Engineer: Which surface of the target, a bacterial polyketide cyclase, does this minibinder cover?

Analyst: Its two helices lie across a sheet of strands and the neighbouring loops, where hydrophobic side chains sit among arginines, histidines and acidic residues. Every structure and binding outcome here is a prediction, with no measurement behind it.

Engineer: The target sequence is: MKNASEYLAHLKSLIILDPQVSHWTVVREEAQGDGGLFRYRLALQDGGLLEMVERFRVVAGEVQVGMYAFHWQDANGALVRRWDNAAHHPEISTYPHHVHEGAEDHVLPHEPVSAERILALVARGA

The 63-residue starting binder, our first working design, is: RPTLEEVTSEFFERAFRLWDRRVARHARRKGGPPTNDELERIFAASFHALHDEYWRDLREAAQ

Modelled complex:
């Protein structure tokens, strides 16, 4: 990955080609130097919603993900999962990285994620 | 009572507005554009500052 603009173009290509996405919106997108951020909102074919917020850098051709929040709800508007790394759960073994599963107060350990990984996880129904 | 989607969207909108204000203030005080390190710190701090209110609103929306 050469720079921030190339990473953003790559992610948008993944979204466009992803059969689970029925419609999506670029709510916010910025690239400055080696860093950037985005907020993409995806309407899923099953009626669900995936909102993706990520700040990142491209350093030596590699993407380094900073703060992120990935919010997934089903067709009924109920929380499926939200992955974020806000530093509010020091009890979790993967701190600050965690996932809210099924309910806001059901907080579990989770490996760090990026938008590309989240697209794969949501596609598997996980 | 607002839905989960409405609460989450409002949180992100408020967080980005707060970040924009803090970036502009930082740039004025510094006399130039923030570095990427500064932008990252301000970004994380802006979302963190609203997180407790967002968490409370989410719990209320789920009831």
């Amino acid at each position: 990955m050469k720079n921030a603009s190339e990473y953003l173009a790559h992610l948008k290509s993944l979204i466009i080609l992803d059969p689970q996405v029925s419609h999506w919106t670029v709510v916010r997108e910025e690239a400055q130097g080696d860093g950037g951020l985005f907020r993409y909102r995806l309407a899923l074919q099953d009626g669900g919603l995936l909102e993706m917020v990520e700040r990142f850098r491209v350093v030596a051709g590699e993407v380094q993900v900073g703060m992120y929040a990935f919010h997934w709800q089903d067709a009924n508007g109920a929380l499926v999962r939200r992955w974020d790394n806000a530093a509010h759960h020091p009890e979790i073994s993967t701190y600050p990285h965690h996932v809210h599963e099924g309910a806001e107060d059901h907080v579990l350990p989770h490996e760090p994620v990026s938008a590309e990984r989240i697209l794969a996880l949501v596609a598997r129904g996980a | 009572r607002p839905t989960l989607e409405e609460v989450t969207s409002e949180f992100f909108e408020r967080a980005f507005r707060l970040w924009d204000r803090r970036v502009a203030r930082h740039a004025r005080r510094k006399g130039g554009p923030p570095t990427n390190d500064e932008l990252e710190r301000i970004f994380a701090a802006s979302f963190h500052a609203l997180h407790d209110e967002y968490w409370r609103d989410l719990r209320e929306a789920a009831q």

Does phenylalanine 16 to leucine, with aspartate 37 to lysine, cost us anything in binding?

Analyst: Yes, predicted binding falls sharply. Phe16, on the binder's first helix, rests against target Arg28, Leu37, Arg39 and Val53, while Asp37, on the second, forms a salt bridge with target Arg57. The variant has no reliable pose, but leucine may underfill the patch and lysine may repel Arg57.

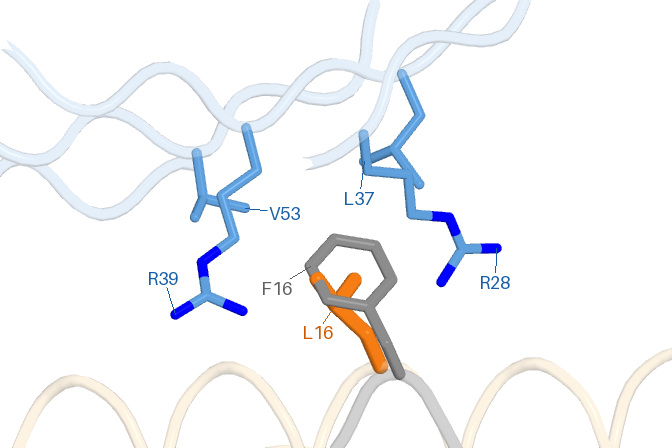
Phenylalanine 16 to leucine, with the old side chain gray, the new one orange, and target Arg28, Leu37, Arg39 and Val53 blue. Only one of the repeated predictions is pictured each time, with dashes for its possible hydrogen bonds; the discussion ignores those that don't recur across predictions.

Engineer: In the model, does asparagine 36 to aspartate tighten or loosen the complex?

Analyst: It loosens it greatly. Binder Asn36, on the second helix, hydrogen-bonds to target Asp34. The new arrangement is uncertain, but aspartate lacks the amide donor and would put like charges together.

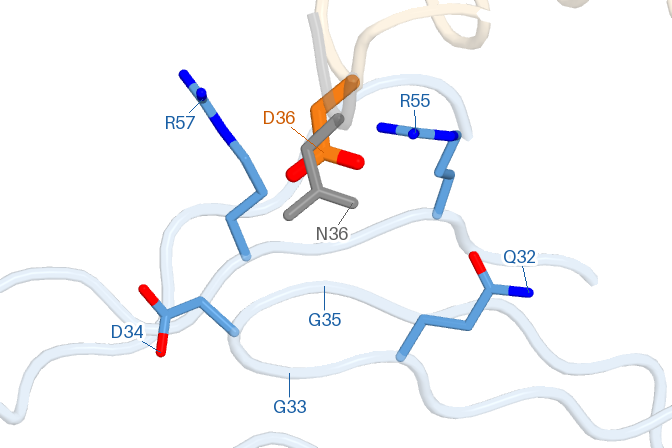
Asparagine 36 to aspartate, near target Gln32, Asp34, Arg55 and Arg57.

Engineer: Would leucine 4 to lysine, with phenylalanine 16 to valine, bind better or worse than the working design?

Analyst: Far worse, by prediction. Leu4, early in the binder's first helix, lies against target His71 and Leu79. Lysine brings charge there, while valine shortens the reach of position 16. With no dependable pose, either could be responsible.

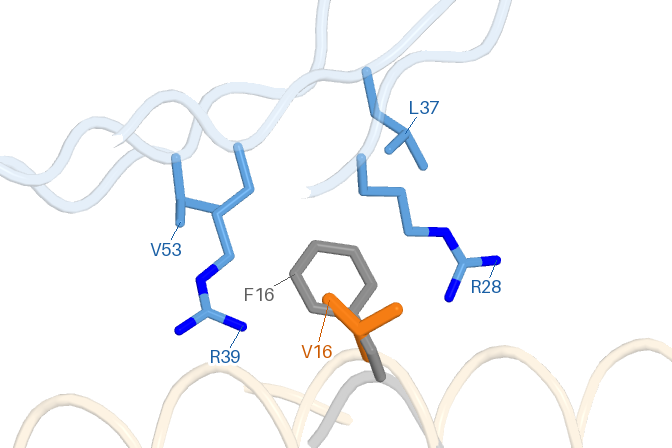
Phenylalanine 16 to valine, laid onto the earlier design's pose, with target Arg28, Leu37, Arg39 and Val53.

Engineer: If the binder carried glutamate 13 to arginine and phenylalanine 47 to lysine, would binding get stronger?

Analyst: No, it is expected to weaken severely, leaving no settled pose. Binder Phe47 covers target Val53 and Met67, a greasy patch probably unsuited to lysine. Binder Glu13 only grazes target Arg39, though an arginine there could add repulsion.

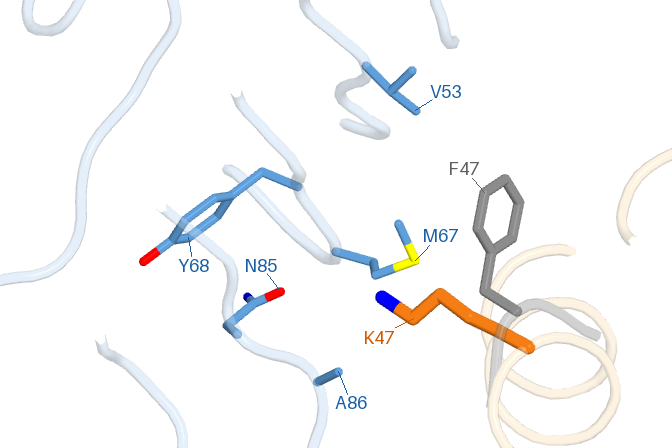
Phenylalanine 47 to lysine, laid onto the earlier design's pose, near target Val53, Met67 and Ala86.

Engineer: Is there a cost to glutamate 5 to aspartate with leucine 58 to valine?

Analyst: Yes, predicted binding drops. Binder Glu5 leans on target Leu49, and binder Leu58 on target Glu104. Both mutations shorten the side chain while keeping its character, so lost reach is plausible, although the new contacts are unclear.

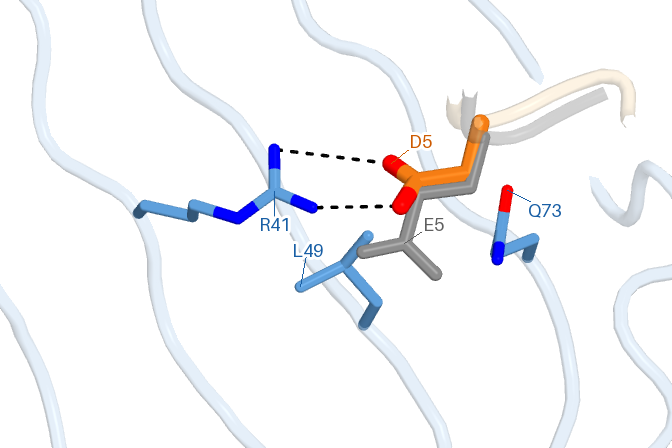
Glutamate 5 to aspartate, with target Arg41, Leu49 and Gln73.

Engineer: Do glutamate 5 to glutamine and phenylalanine 12 to glycine tighten or loosen the complex?

Analyst: The modelled complex is much looser, with no clear pose. Binder Phe12 sits over target Arg39, Glu51, Val53 and Ala69. Glycine removes that ring and tends to destabilize helices, making it the likelier cause, though the charge lost at position 5 may contribute.

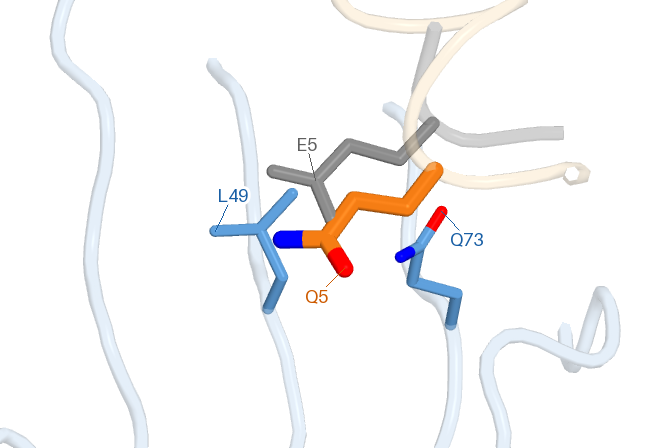
Glutamate 5 to glutamine, with target Leu49 and Gln73.

Engineer: Would the leucine 4 to tyrosine variant bind better or worse?

Analyst: Much worse in the prediction. The space binder Leu4 occupies beside target His71 and Leu79 may not accept a large, rigid ring, but there is no trustworthy pose to confirm that.

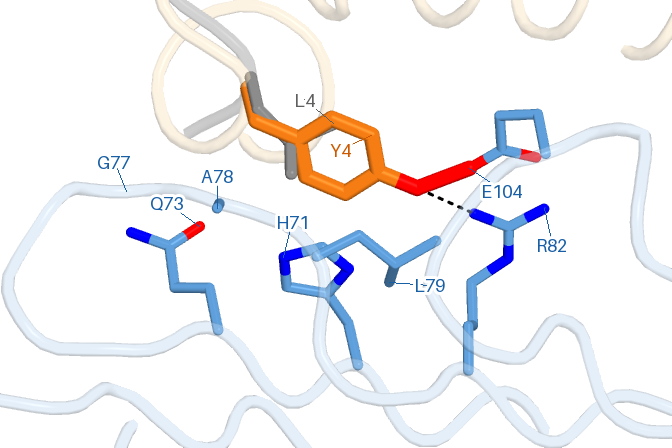
Leucine 4 to tyrosine, near target His71, Gln73 and Leu79.

Engineer: Would histidine 51 to isoleucine make binding stronger?

Analyst: No, computed binding weakens greatly. His51, on the binder's second helix, both touches and hydrogen-bonds to His88 in a target loop. Isoleucine cannot make that bond, a likely explanation even though its placement is unresolved.

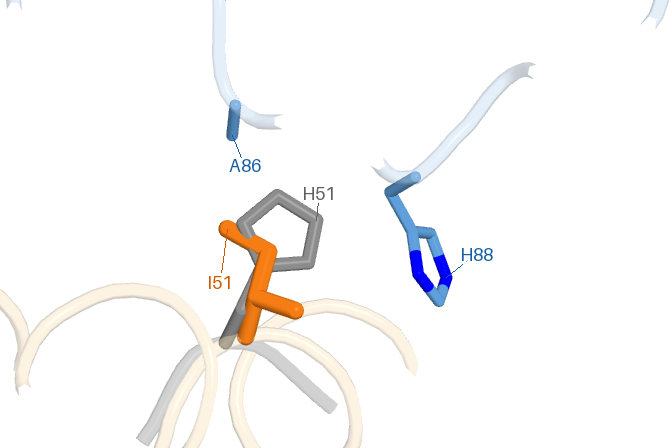
Histidine 51 to isoleucine, with target Ala86 and His88.

Engineer: Do glutamate 13 to glutamine and tyrosine 54 to phenylalanine cost us anything?

Analyst: Yes, a great deal of predicted binding, along with any reliable pose. Binder Glu13 only brushes target Arg39, and binder Tyr54 has no consistent partner, so the contacts don't explain this loss.

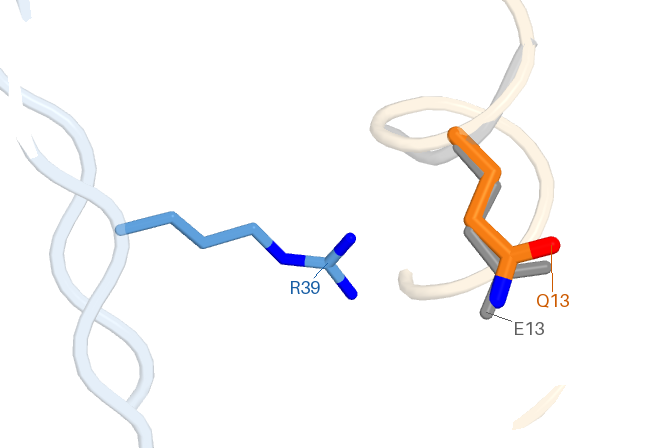
Glutamate 13 to glutamine, with target Arg39.

Engineer: In the model, does phenylalanine 12 to methionine tighten or loosen the complex?

Analyst: It loosens it markedly, and the binder's placement becomes uncertain. Methionine is still hydrophobic, which suggests that the surface around target Val53 and Ala69 needs the broad, flat shape of the ring.

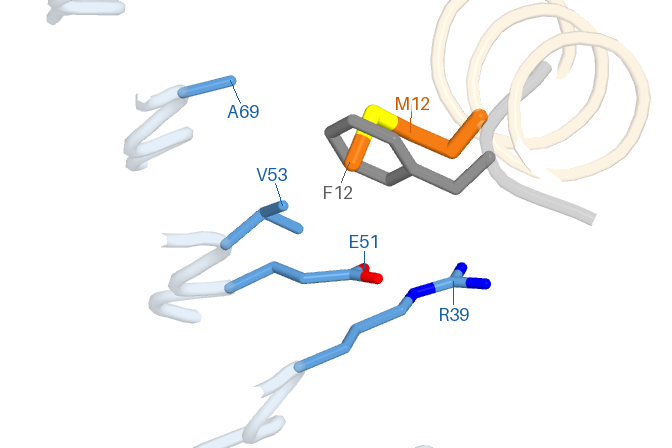
Phenylalanine 12 to methionine, with target Arg39, Glu51, Val53 and Ala69.

Engineer: Would tryptophan 19 to leucine, with tryptophan 55 to glutamine, bind better or worse?

Analyst: It is predicted to bind far worse. Binder Trp19 lies on target Arg28 and Leu37, and binder Trp55 on target His100. Losing both rings probably reduces packing, but the pose is unreliable and the effects can't be separated.

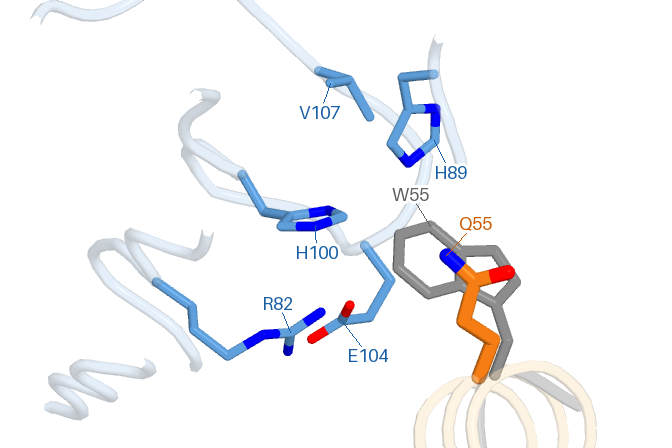
Tryptophan 55 to glutamine, near target His89, His100 and Glu104.

Engineer: If the binder carried phenylalanine 47 to valine, would binding strengthen?

Analyst: No, it is expected to weaken steeply. No firm pose emerges, but valine is probably too short to cover target Val53 and Met67, and it suits helices less well. Hydrophobicity alone seems insufficient here.

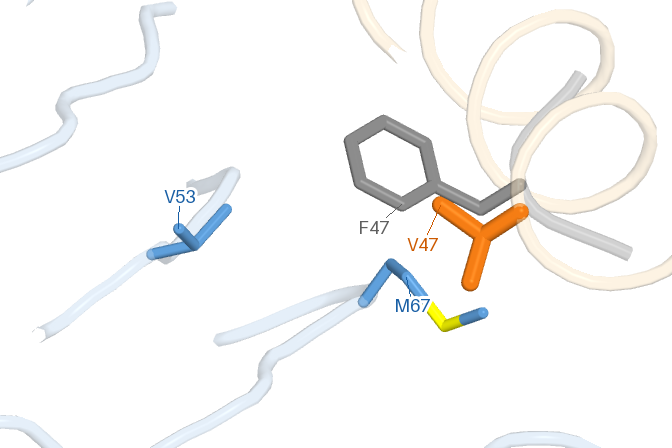
Phenylalanine 47 to valine, with target Val53 and Met67.

Engineer: Does phenylalanine 43 to isoleucine cost any binding?

Analyst: Yes, though the predicted loss is smaller than at position 47. Binder Phe43, one helical turn away, meets target Leu37, Arg55 and Met67. Isoleucine may preserve part of that packing, but its contacts are uncertain. The starting sequence remains the working design.

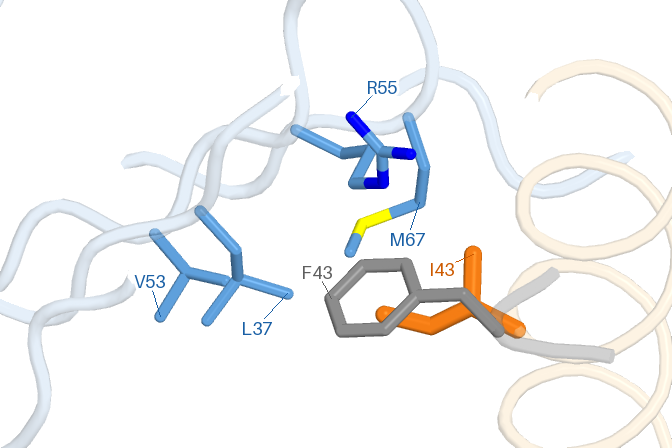
Phenylalanine 43 to isoleucine, with target Leu37, Val53, Arg55 and Met67.

Engineer: Does tryptophan 19 to phenylalanine tighten or loosen the complex?

Analyst: It tightens the modelled complex greatly, and this variant becomes the working design. Binder Phe19 keeps the contact with target Leu37 but gives up Arg28. Elsewhere, target Arg55 gains a hydrogen bond with binder Asn36 and packing from binder Leu39. The smaller ring may let the helices seat better, despite binder Asp20 now lying near the like-charged target Glu30.

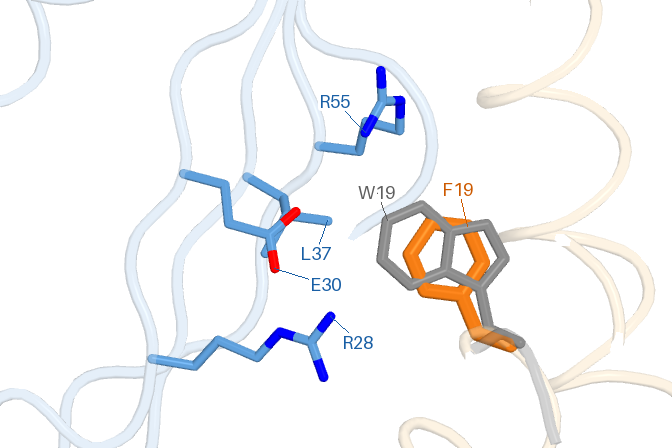
Tryptophan 19 to phenylalanine, with target Arg28, Glu30, Leu37 and Arg55.

Engineer: Would leucine 4 to isoleucine, with glutamate 40 to aspartate, bind better or worse than that design?

Analyst: Better, by prediction, so both are carried forward. Binder Glu40 lies against target Arg57 and pairs with its charge, whereas Asp40 forms salt bridges with both Arg55 and Arg57. Binder Ile4 only skims target His71, Leu79 and their neighbours. Binder Glu5 gains packing and a hydrogen bond with target Gln73, and target Arg55 gains a backbone hydrogen bond with binder Asn36 while losing binder Leu39. The added salt bridge may explain the gain, but neither mutation is tested alone.

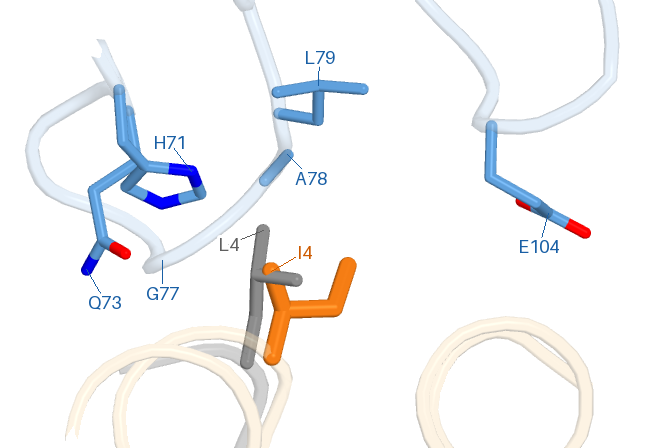
Leucine 4 to isoleucine, near target His71, Gln73, Gly77 and Leu79.

Engineer: Would threonine 8 to tyrosine make binding stronger?

Analyst: No, predicted binding becomes far weaker, so Thr8 stays. On the binder's first helix, it rests on target His71. Tyrosine keeps that contact and also reaches target Arg82, so the contacts don't account for the loss, though crowding is possible.

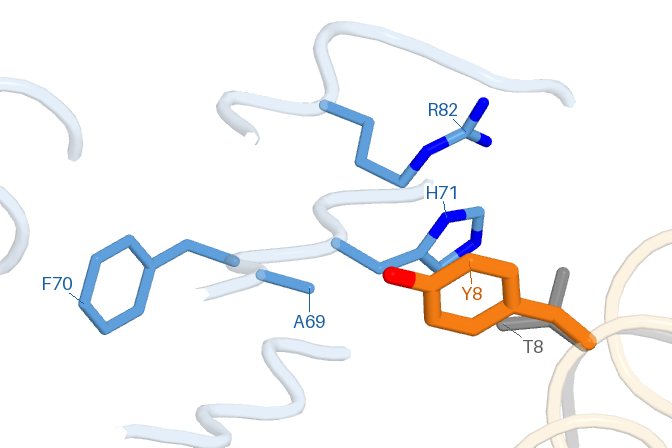
Threonine 8 to tyrosine, with target Ala69, Phe70, His71 and Arg82.

Engineer: Do serine 9 to aspartate and tryptophan 55 to glutamate cost us anything?

Analyst: No, predicted binding improves, and both join the working design. Binder Ser9 by now only grazes target Arg39 and Arg41, while Asp9 forms a salt bridge with Arg39, albeit near target Glu51. Binder Trp55 lies against target Glu104 and Asp105, and Glu55 retains the Glu104 contact despite their like charges. Binder Asp52 gains a hydrogen bond to target His88, and binder Tyr54 loses one to target Arg82. The new bonds may outweigh the repulsions, but the credit belongs to the pair.

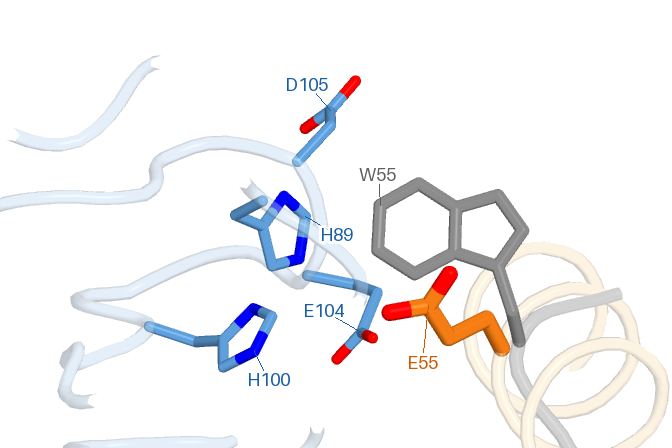
Tryptophan 55 to glutamate, with target His89, His100, Glu104 and Asp105.

Engineer: Do phenylalanine 19 to tryptophan and aspartate 20 to glutamine tighten or loosen the complex?

Analyst: They loosen the modelled complex substantially, so neither is kept. Either ring at binder position 19 touches target Leu37, but Gln20 merely brushes target Arg28, where Asp20 makes a salt bridge. Binder Glu5 also loses its links to target Arg41 and Gln73. The earlier comparison at position 19 suggests tryptophan contributes, and the lost charge pairing may add to it.

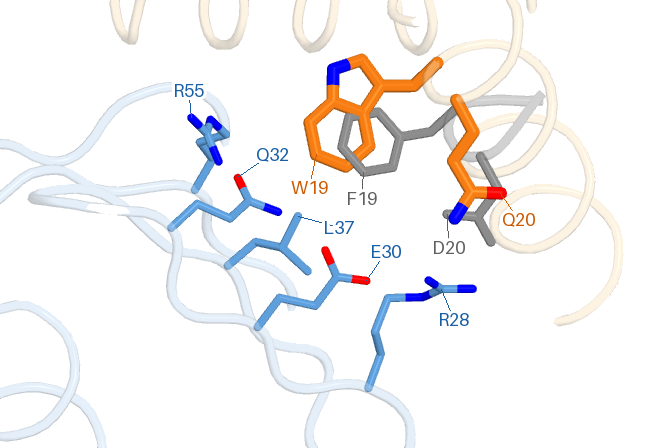
Phenylalanine 19 to tryptophan and aspartate 20 to glutamine, near target Arg28, Glu30 and Leu37.

Engineer: Which design is best overall?

Analyst: The one combining Ile4, Asp9, Phe19, Asp40 and Glu55. It is predicted to bind far better than the start, with a confidently modelled interface. Its sequence is: RPTIEEVTDEFFERAFRLFDRRVARHARRKGGPPTNDELDRIFAASFHALHDEYERDLREAAQ

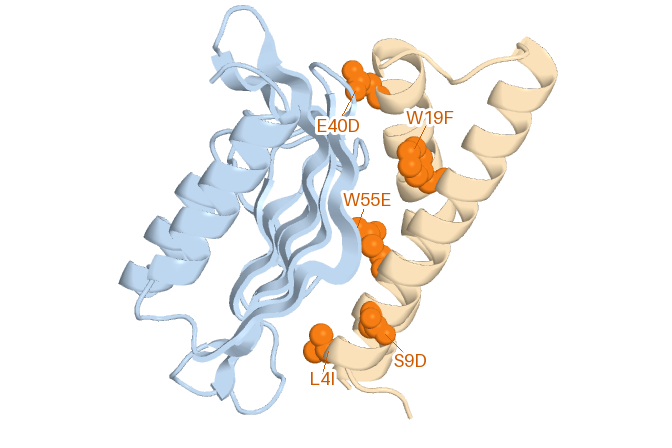
The whole final complex, with the target pale blue, the binder pale orange and side chains that differ from the start as orange spheres.

Engineer: What does this target want from a binder?

Analyst: The predictions favor phenylalanines at binder positions 12, 16, 19, 43 and 47, covering target Leu37, Val53, Met67 and Ala69, though position 16 changes only in paired mutations. Around that core, they favor acidic side chains facing the target's arginines: binder Glu5 with Arg41, Asp9 and Glu13 with Arg39, Asp20 with Arg28, Asp37 with Arg57, and Asp40 with Arg55 and Arg57. They also favor a neutral amide at binder position 36, beside target Asp34, and histidine at 51, beside target His88.

On the binder, they argue against non-aromatic replacements in the core, tryptophan at 19, tyrosine at 4 or 8, and a negative charge at 36.